# A minibinder for ribosomal RNA large subunit methyltransferase H

The starting design is a 79-residue minibinder that meets its target with three helices. Helix 1 runs past the target's W106, P128 and Y15, helix 2 lies against R124 and M125, and helix 3 covers a helical face that includes A19, D22, L135 and E138. The target is ribosomal RNA large subunit methyltransferase H from a Gemmatimonadota bacterium, possibly just one domain of it.

Target sequence: MKLRVVAVGRLRAGYARSAAQDYLARVNRYLPCRVVEVREVGDADPGRSVAVESRRLREAEPAGESFRVALDVEGEAWSSARFARFFGERMTYGGGDVAFLVGGAWGLDAALAREADLRLSLSRMTFPHDLARVLLLEQIYRALTILRGEPYHK

Starting binder sequence: SSREEAQAEMRRILRELIASGDYSEEAVRAPLEGPNERAFEEAGISDEELREEQLADVVGMMARFLRHLDELEEAERRQ

Folding the sequences together gives this model.
Amino acid sequence: MKLRVVAVGRLRAGYARSAAQDYLARVNRYLPCRVVEVREVGDADPGRSVAVESRRLREAEPAGESFRVALDVEGEAWSSARFARFFGERMTYGGGDVAFLVGGAWGLDAALAREADLRLSLSRMTFPHDLARVLLLEQIYRALTILRGEPYHK
Amino acid sequence: SSREEAQAEMRRILRELIASGDYSEEAVRAPLEGPNERAFEEAGISDEELREEQLADVVGMMARFLRHLDELEEAERRQ
Repeated sequence: MKLRVVAVGRLRAGYARSAAQDYLARVNRYLPCRVVEVREVGDADPGRSVAVESRRLREAEPAGESFRVALDVEGEAWSSARFARFFGERMTYGGGDVAFLVGGAWGLDAALAREADLRLSLSRMTFPHDLARVLLLEQIYRALTILRGEPYHK
Repeated sequence: SSREEAQAEMRRILRELIASGDYSEEAVRAPLEGPNERAFEEAGISDEELREEQLADVVGMMARFLRHLDELEEAERRQ
């Protein structure tokens, strides 16, 4: 099983890049994981931005069949234990790869969110989209440490 | 827009927490209470227990992130 995080835009802040790189390295000790960045749309029209960015996300998803997880503020809010169980279930039942879809500043288009196999919420609060990617990687790492029964600080 | 304002607010909160270096539960929780309340109001959800539970989850996630940043900075300082 391989993981892919498909995310809109670059991480501009040095602290965000450093944290994302470190969490990604930690995740890779458990499962192969890549982050694929797609170009964000820098215009003032939210509808056009969402549509173009969501198309770019679809194009960057794994070529084969994958379990698609859309990051969506209206999605399910799982405990770390539940998220760990998700990884265990995917690995046990041979479900193939898992792709996490992280939208840009205006989120994912509604069709993409509805098509996803799971809509996952980090919180009801609106995070900047680059921060959401970093927090997702931390949550994946935390879930994998729980699945393996390994310590992870506080 | 309301979305842009919420994102800008969160960026300000993050910058202030990083600058303060105080990522105790209390220090992280306080600035997140307002945004959390507004998010639940906008969703039309009045369940106080759920609101508090989700706030605690975000506080934990943010505190772990901030501690990680502090550890990276400390390691750089020793080089």

All structures and outcomes here are model predictions, and none has been checked by experiment. Every change is made in the binder, on the best design so far.

## The rim and the hydrophobic centre

Q: The binder's I45, in a loop, only grazes the target's R124. How does I45→Q fare?

A: It ranks far worse, and the model cannot place the binder reliably. So light a contact explains little; isoleucine may instead support the binder's own fold.

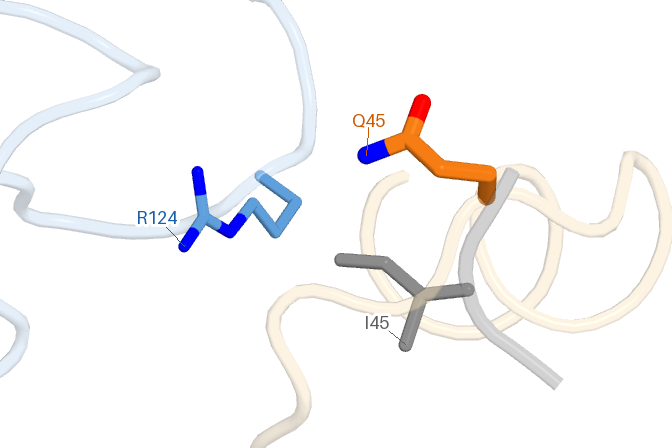
I45→Q overlaid on the earlier pose near target R124, with the old side chain gray, the new one orange and target residues blue. Throughout, dashed lines are the polar contacts of just the one model drawn; some don't hold up in repeat predictions, and the text doesn't count them.

Q: In helix 1, the binder's I18 rests against the target's Y15. What follows from I18→V?

A: The variant ranks worse. Valine makes no lasting contact with the target, probably because it is one carbon short of reaching the ring.

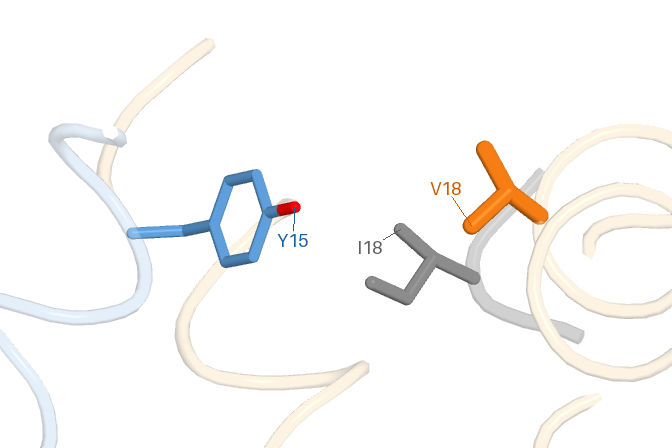
I18→V beside target Y15.

Q: V58, in binder helix 3, meets the target's M125 and F127. What does V58→D do?

A: The design ranks far worse, with no dependable bound arrangement. Burying a charge against two nonpolar side chains is likely too costly.

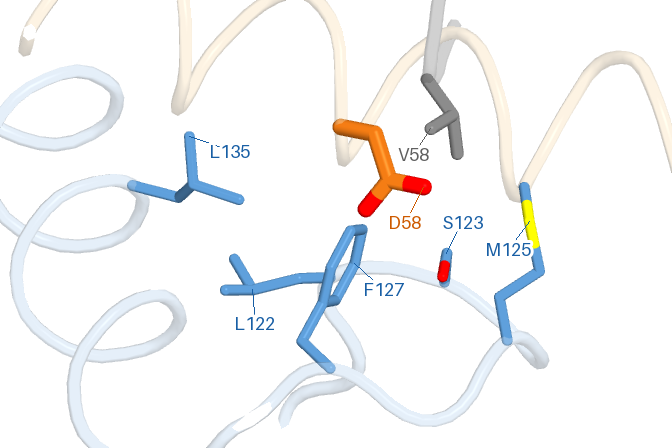
V58→D overlaid on the earlier pose near target M125, F127 and L135.

## Around the target's Y15 and D22

Q: H68, in binder helix 3, touches the target's A19, D22 and Y23 and hydrogen-bonds to D22. What about H68→P?

A: Proline ranks far worse, leaving the binder's position uncertain. It cannot donate that hydrogen bond and probably distorts the helix too.

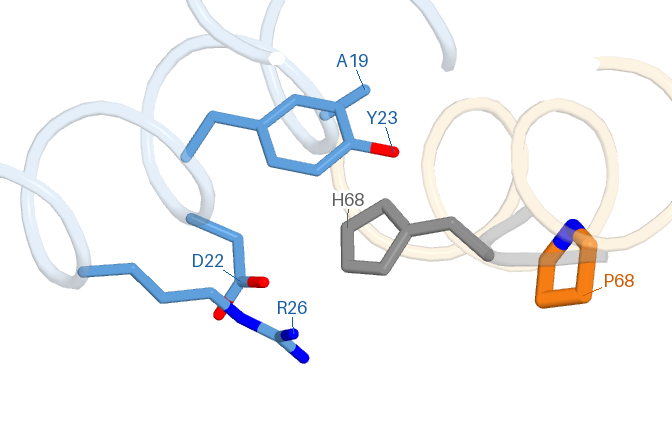
H68→P overlaid on the earlier pose near target A19, D22 and Y23.

Q: The binder's neighbouring L69 leans on the target's Y15. How does L69→F compare?

A: It ranks about the same, so leucine stays. Phenylalanine also meets Y15, suggesting that either hydrophobic shape serves.

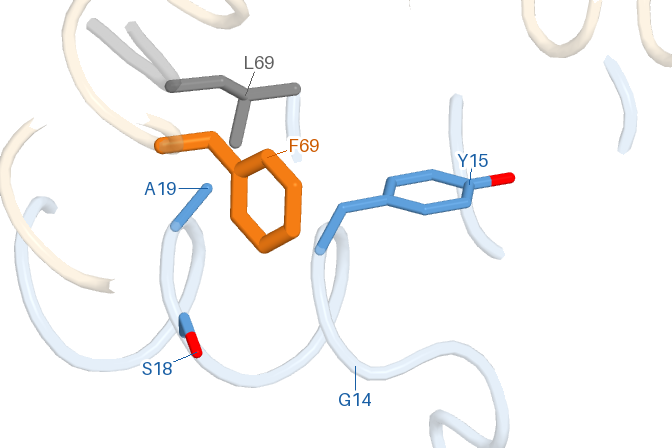
L69→F near target Y15, S18 and A19.

Q: L14, in binder helix 1, sits against the target's Y15 and L131. What happens with L14→E?

A: This variant ranks far worse, and no trustworthy complex emerges. A carboxylate presumably loses its water here without gaining a charged partner.

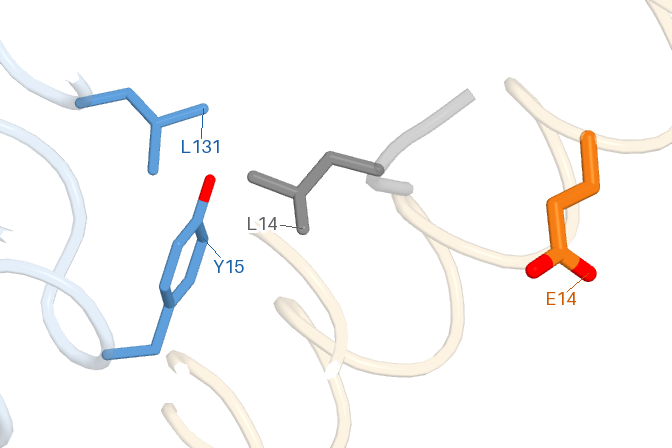
L14→E overlaid on the earlier pose near target Y15 and L131.

Q: The binder's H68 bonds to the target's D22 and touches A19 and Y23. How does H68→M do?

A: Methionine ranks worse. It still reaches A19 and D22, but loses the hydrogen bond and the Y23 contact, which likely accounts for the drop.

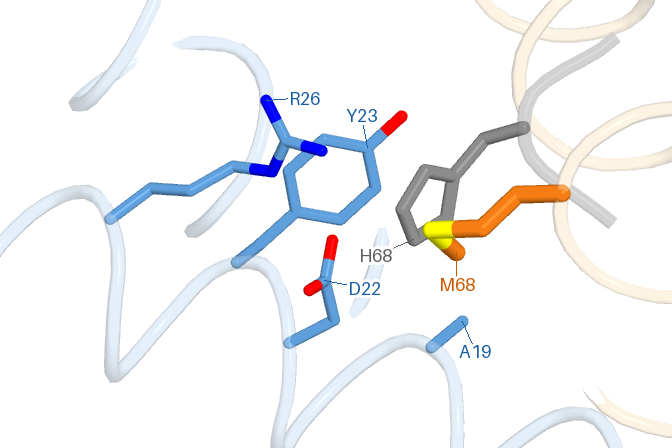
H68→M near target A19, D22 and Y23.

## The M125 loop and the D22 patch

Q: L32, in binder helix 2, just brushes the target's M125. What is the effect of L32→N?

A: The design ranks far worse and cannot be docked convincingly. The faint contact hardly explains this, though leucine may help hold helix 2 in place.

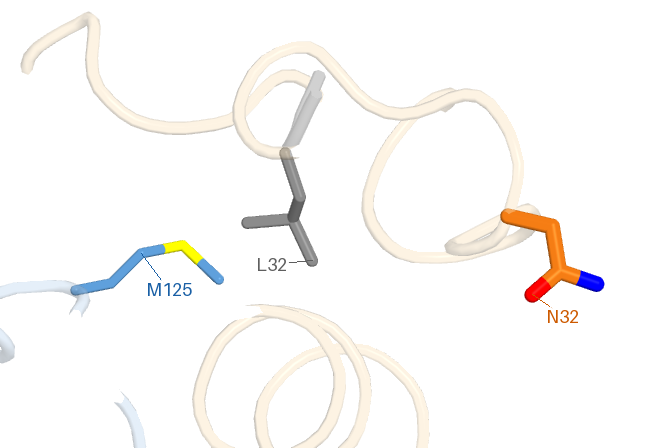
L32→N overlaid on the earlier pose near target M125.

Q: Further along that helix, the binder's A39 nestles against the target's R124 and M125. How does A39→G rank?

A: Far worse, with no reliable placement. Glycine removes the contacting methyl group and tends to loosen helices, and either could be responsible.

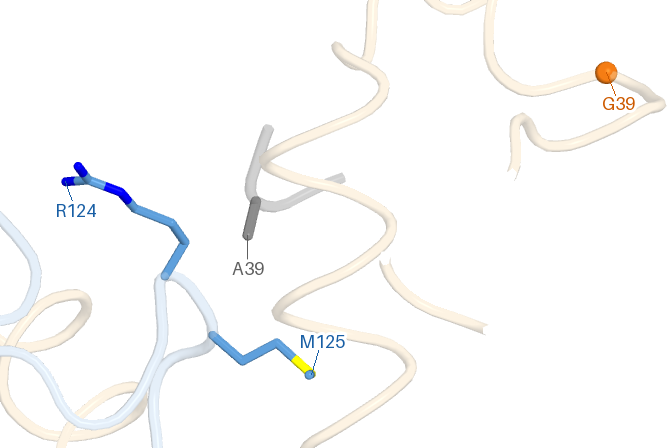
A39→G overlaid on the earlier pose near target R124 and M125.

Q: What does H68→I do, replacing the binder histidine that meets the target's A19, D22 and Y23?

A: It ranks far worse, and the binding mode is unresolved. Isoleucine offers D22 no hydrogen bond, and its branched shape may fit poorly.

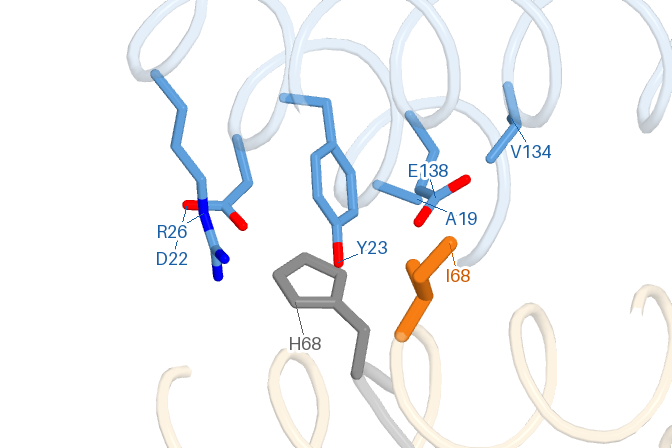
H68→I near target A19, D22, Y23 and R26.

Q: The binder's A39 contacts the target's R124 and M125. What comes of A39→I?

A: The ranking is essentially level, and alanine is kept. Isoleucine touches the same pair. Elsewhere, binder L32 settles against M125 and binder Q54 hydrogen-bonds to R124, while binder F40 leaves R124 and binder H68 leaves the target's A19. These gains and losses may cancel.

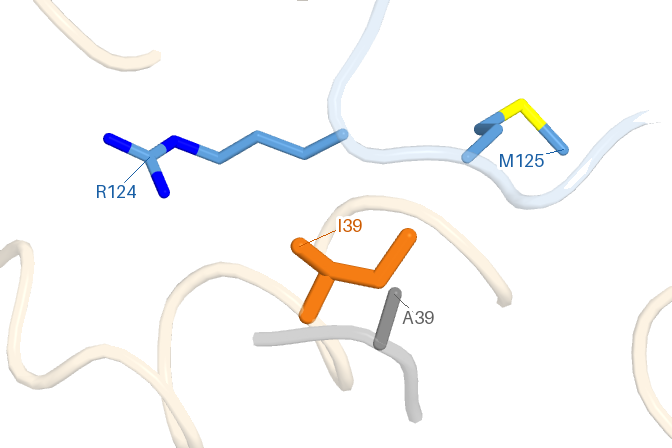
A39→I beside target R124 and M125.

Q: How does H68→L fare in place of the binder's contacts with target A19, D22 and Y23?

A: Leucine ranks far worse, yielding no credible complex. Hydrophobic bulk apparently cannot replace histidine's ring and hydrogen bond. Flexible methionine perhaps suffers less because it adapts to the space.

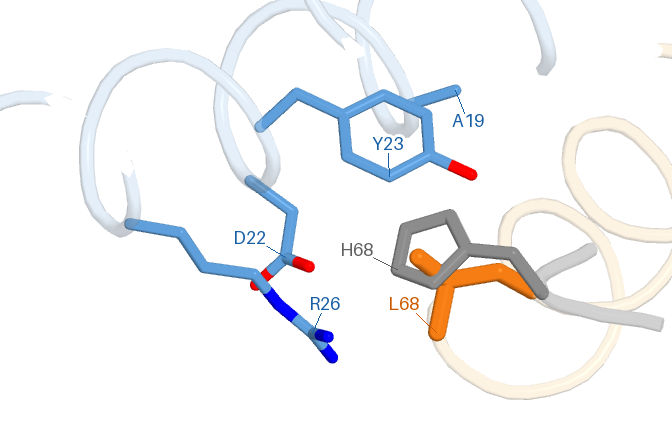
H68→L overlaid on the earlier pose near target A19, D22 and Y23.

Q: N36, in binder helix 2, lies against the target's M125. What does N36→E bring?

A: The variant ranks far worse, and its docking is uncertain. A negative charge probably suits the nonpolar methionine less than a neutral amide does.

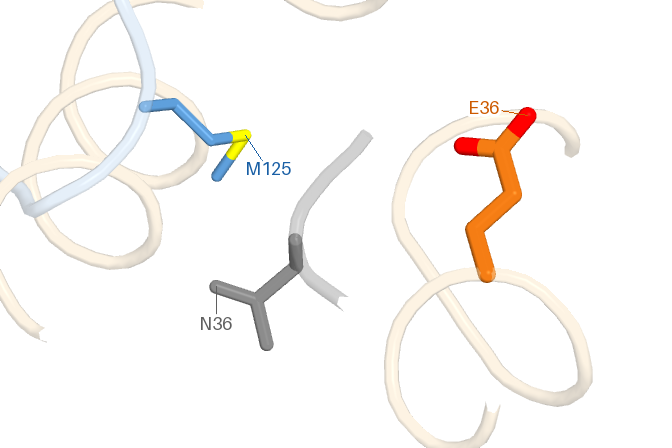
N36→E overlaid on the earlier pose near target M125.

## The flanks of the three helices

Q: R67, in binder helix 3, makes only glancing contact with the target's K154. What about R67→N?

A: It ranks far worse, with no settled position on the target. The contacts do not explain this, although asparagine is less favorable in helices than arginine.

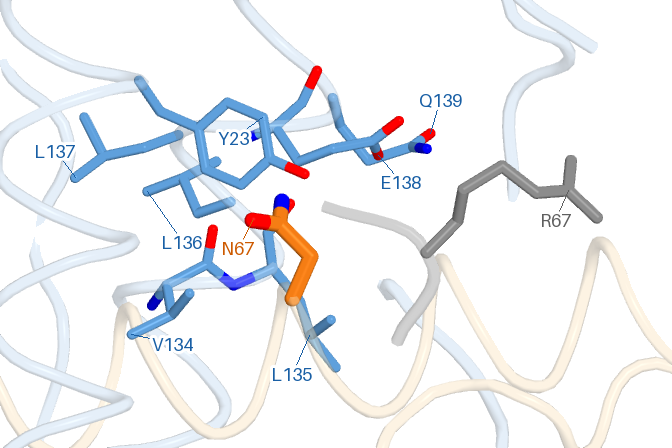
R67→N overlaid on the earlier pose near target Y23, E138 and Q139.

Q: R11, in binder helix 1, touches the target's P128 and forms a salt bridge with D130. How does R11→E fare?

A: The variant ranks better and becomes the best design so far. Glutamate only skims P128, and the salt bridge is gone. Binder H68 also loses packing against target A19 and D22, and binder L72 against target S18. The contacts do not account for the gain, but the salt bridge appears dispensable.

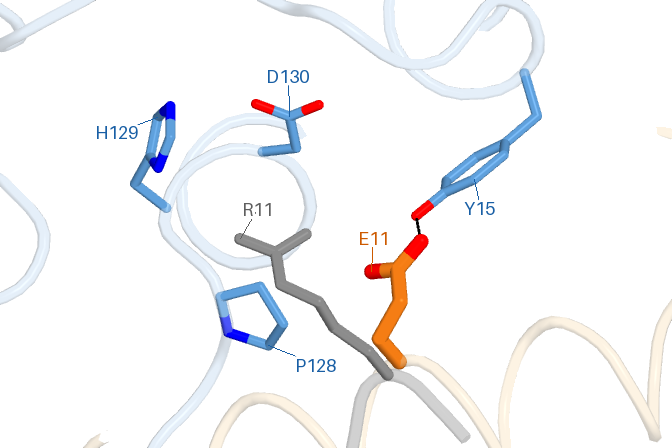
R11→E near target P128, H129 and D130.

Q: With E11 carried forward, the binder's I18 still meets the target's Y15. What does I18→M do?

A: The ranking hardly moves, so isoleucine remains. Methionine touches Y15 only lightly, but its length may preserve a reach that valine lacks.

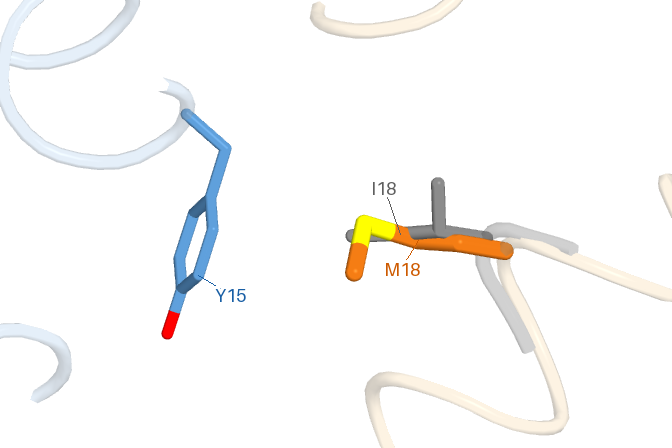
I18→M beside target Y15.

Q: In the design carrying E11, binder N36 contacts the target's M125. How does N36→H compare?

A: Histidine ranks better and is adopted. It keeps the M125 contact, while binder E11 now rests against P128 and binder V58 loses F127. A largely neutral ring may cover methionine better than an amide, without glutamate's charge.

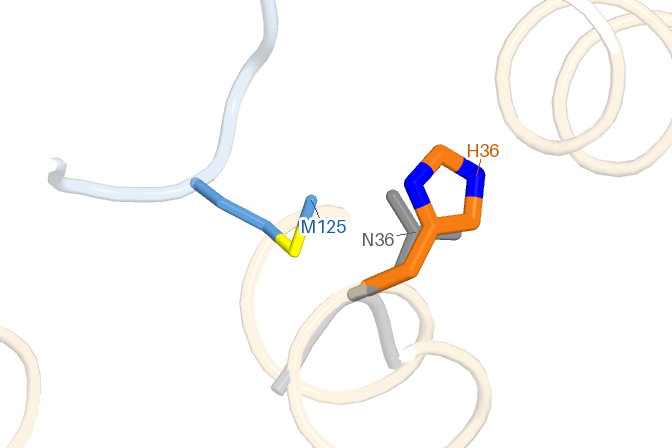
N36→H beside target M125.

## What the target wants

The best design overall carries R11→E and N36→H. It ranks far better than the start, and its predicted interface is confident.

Final binder sequence: SSREEAQAEMERILRELIASGDYSEEAVRAPLEGPHERAFEEAGISDEELREEQLADVVGMMARFLRHLDELEEAERRQ

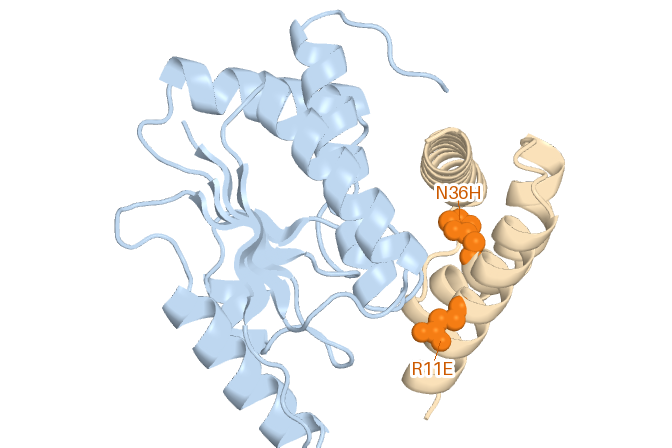
The whole final complex, with the target pale blue, the binder pale orange and the changed side chains as orange spheres.

The predictions favor a hydrophobic centre, with binder L14 against target Y15 and L131, and binder V58 against M125. Binder M10, M61 and F65 extend this patch but were never varied. Around the target's Y15, binder position 18 accepts isoleucine or methionine, and position 69 leucine or phenylalanine.

Beside the target's R124 and M125, the predictions favor histidine at binder position 36 and alanine or isoleucine at 39. Binder position 68 does best with histidine, hydrogen-bonded to target D22, and position 11 prefers glutamate to arginine. Binder R3 and Q7 bond to the backbone of target A105, and binder R64 pairs with target E138, though these positions are also unexplored.

In the binder, the predictions argue against acidic residues at 14, 36 and 58, valine at 18, glycine at 39, and proline or aliphatic replacements at 68. They also favor keeping L32, I45 and R67, whose replacements rank far worse despite how little these residues touch the target in the starting design.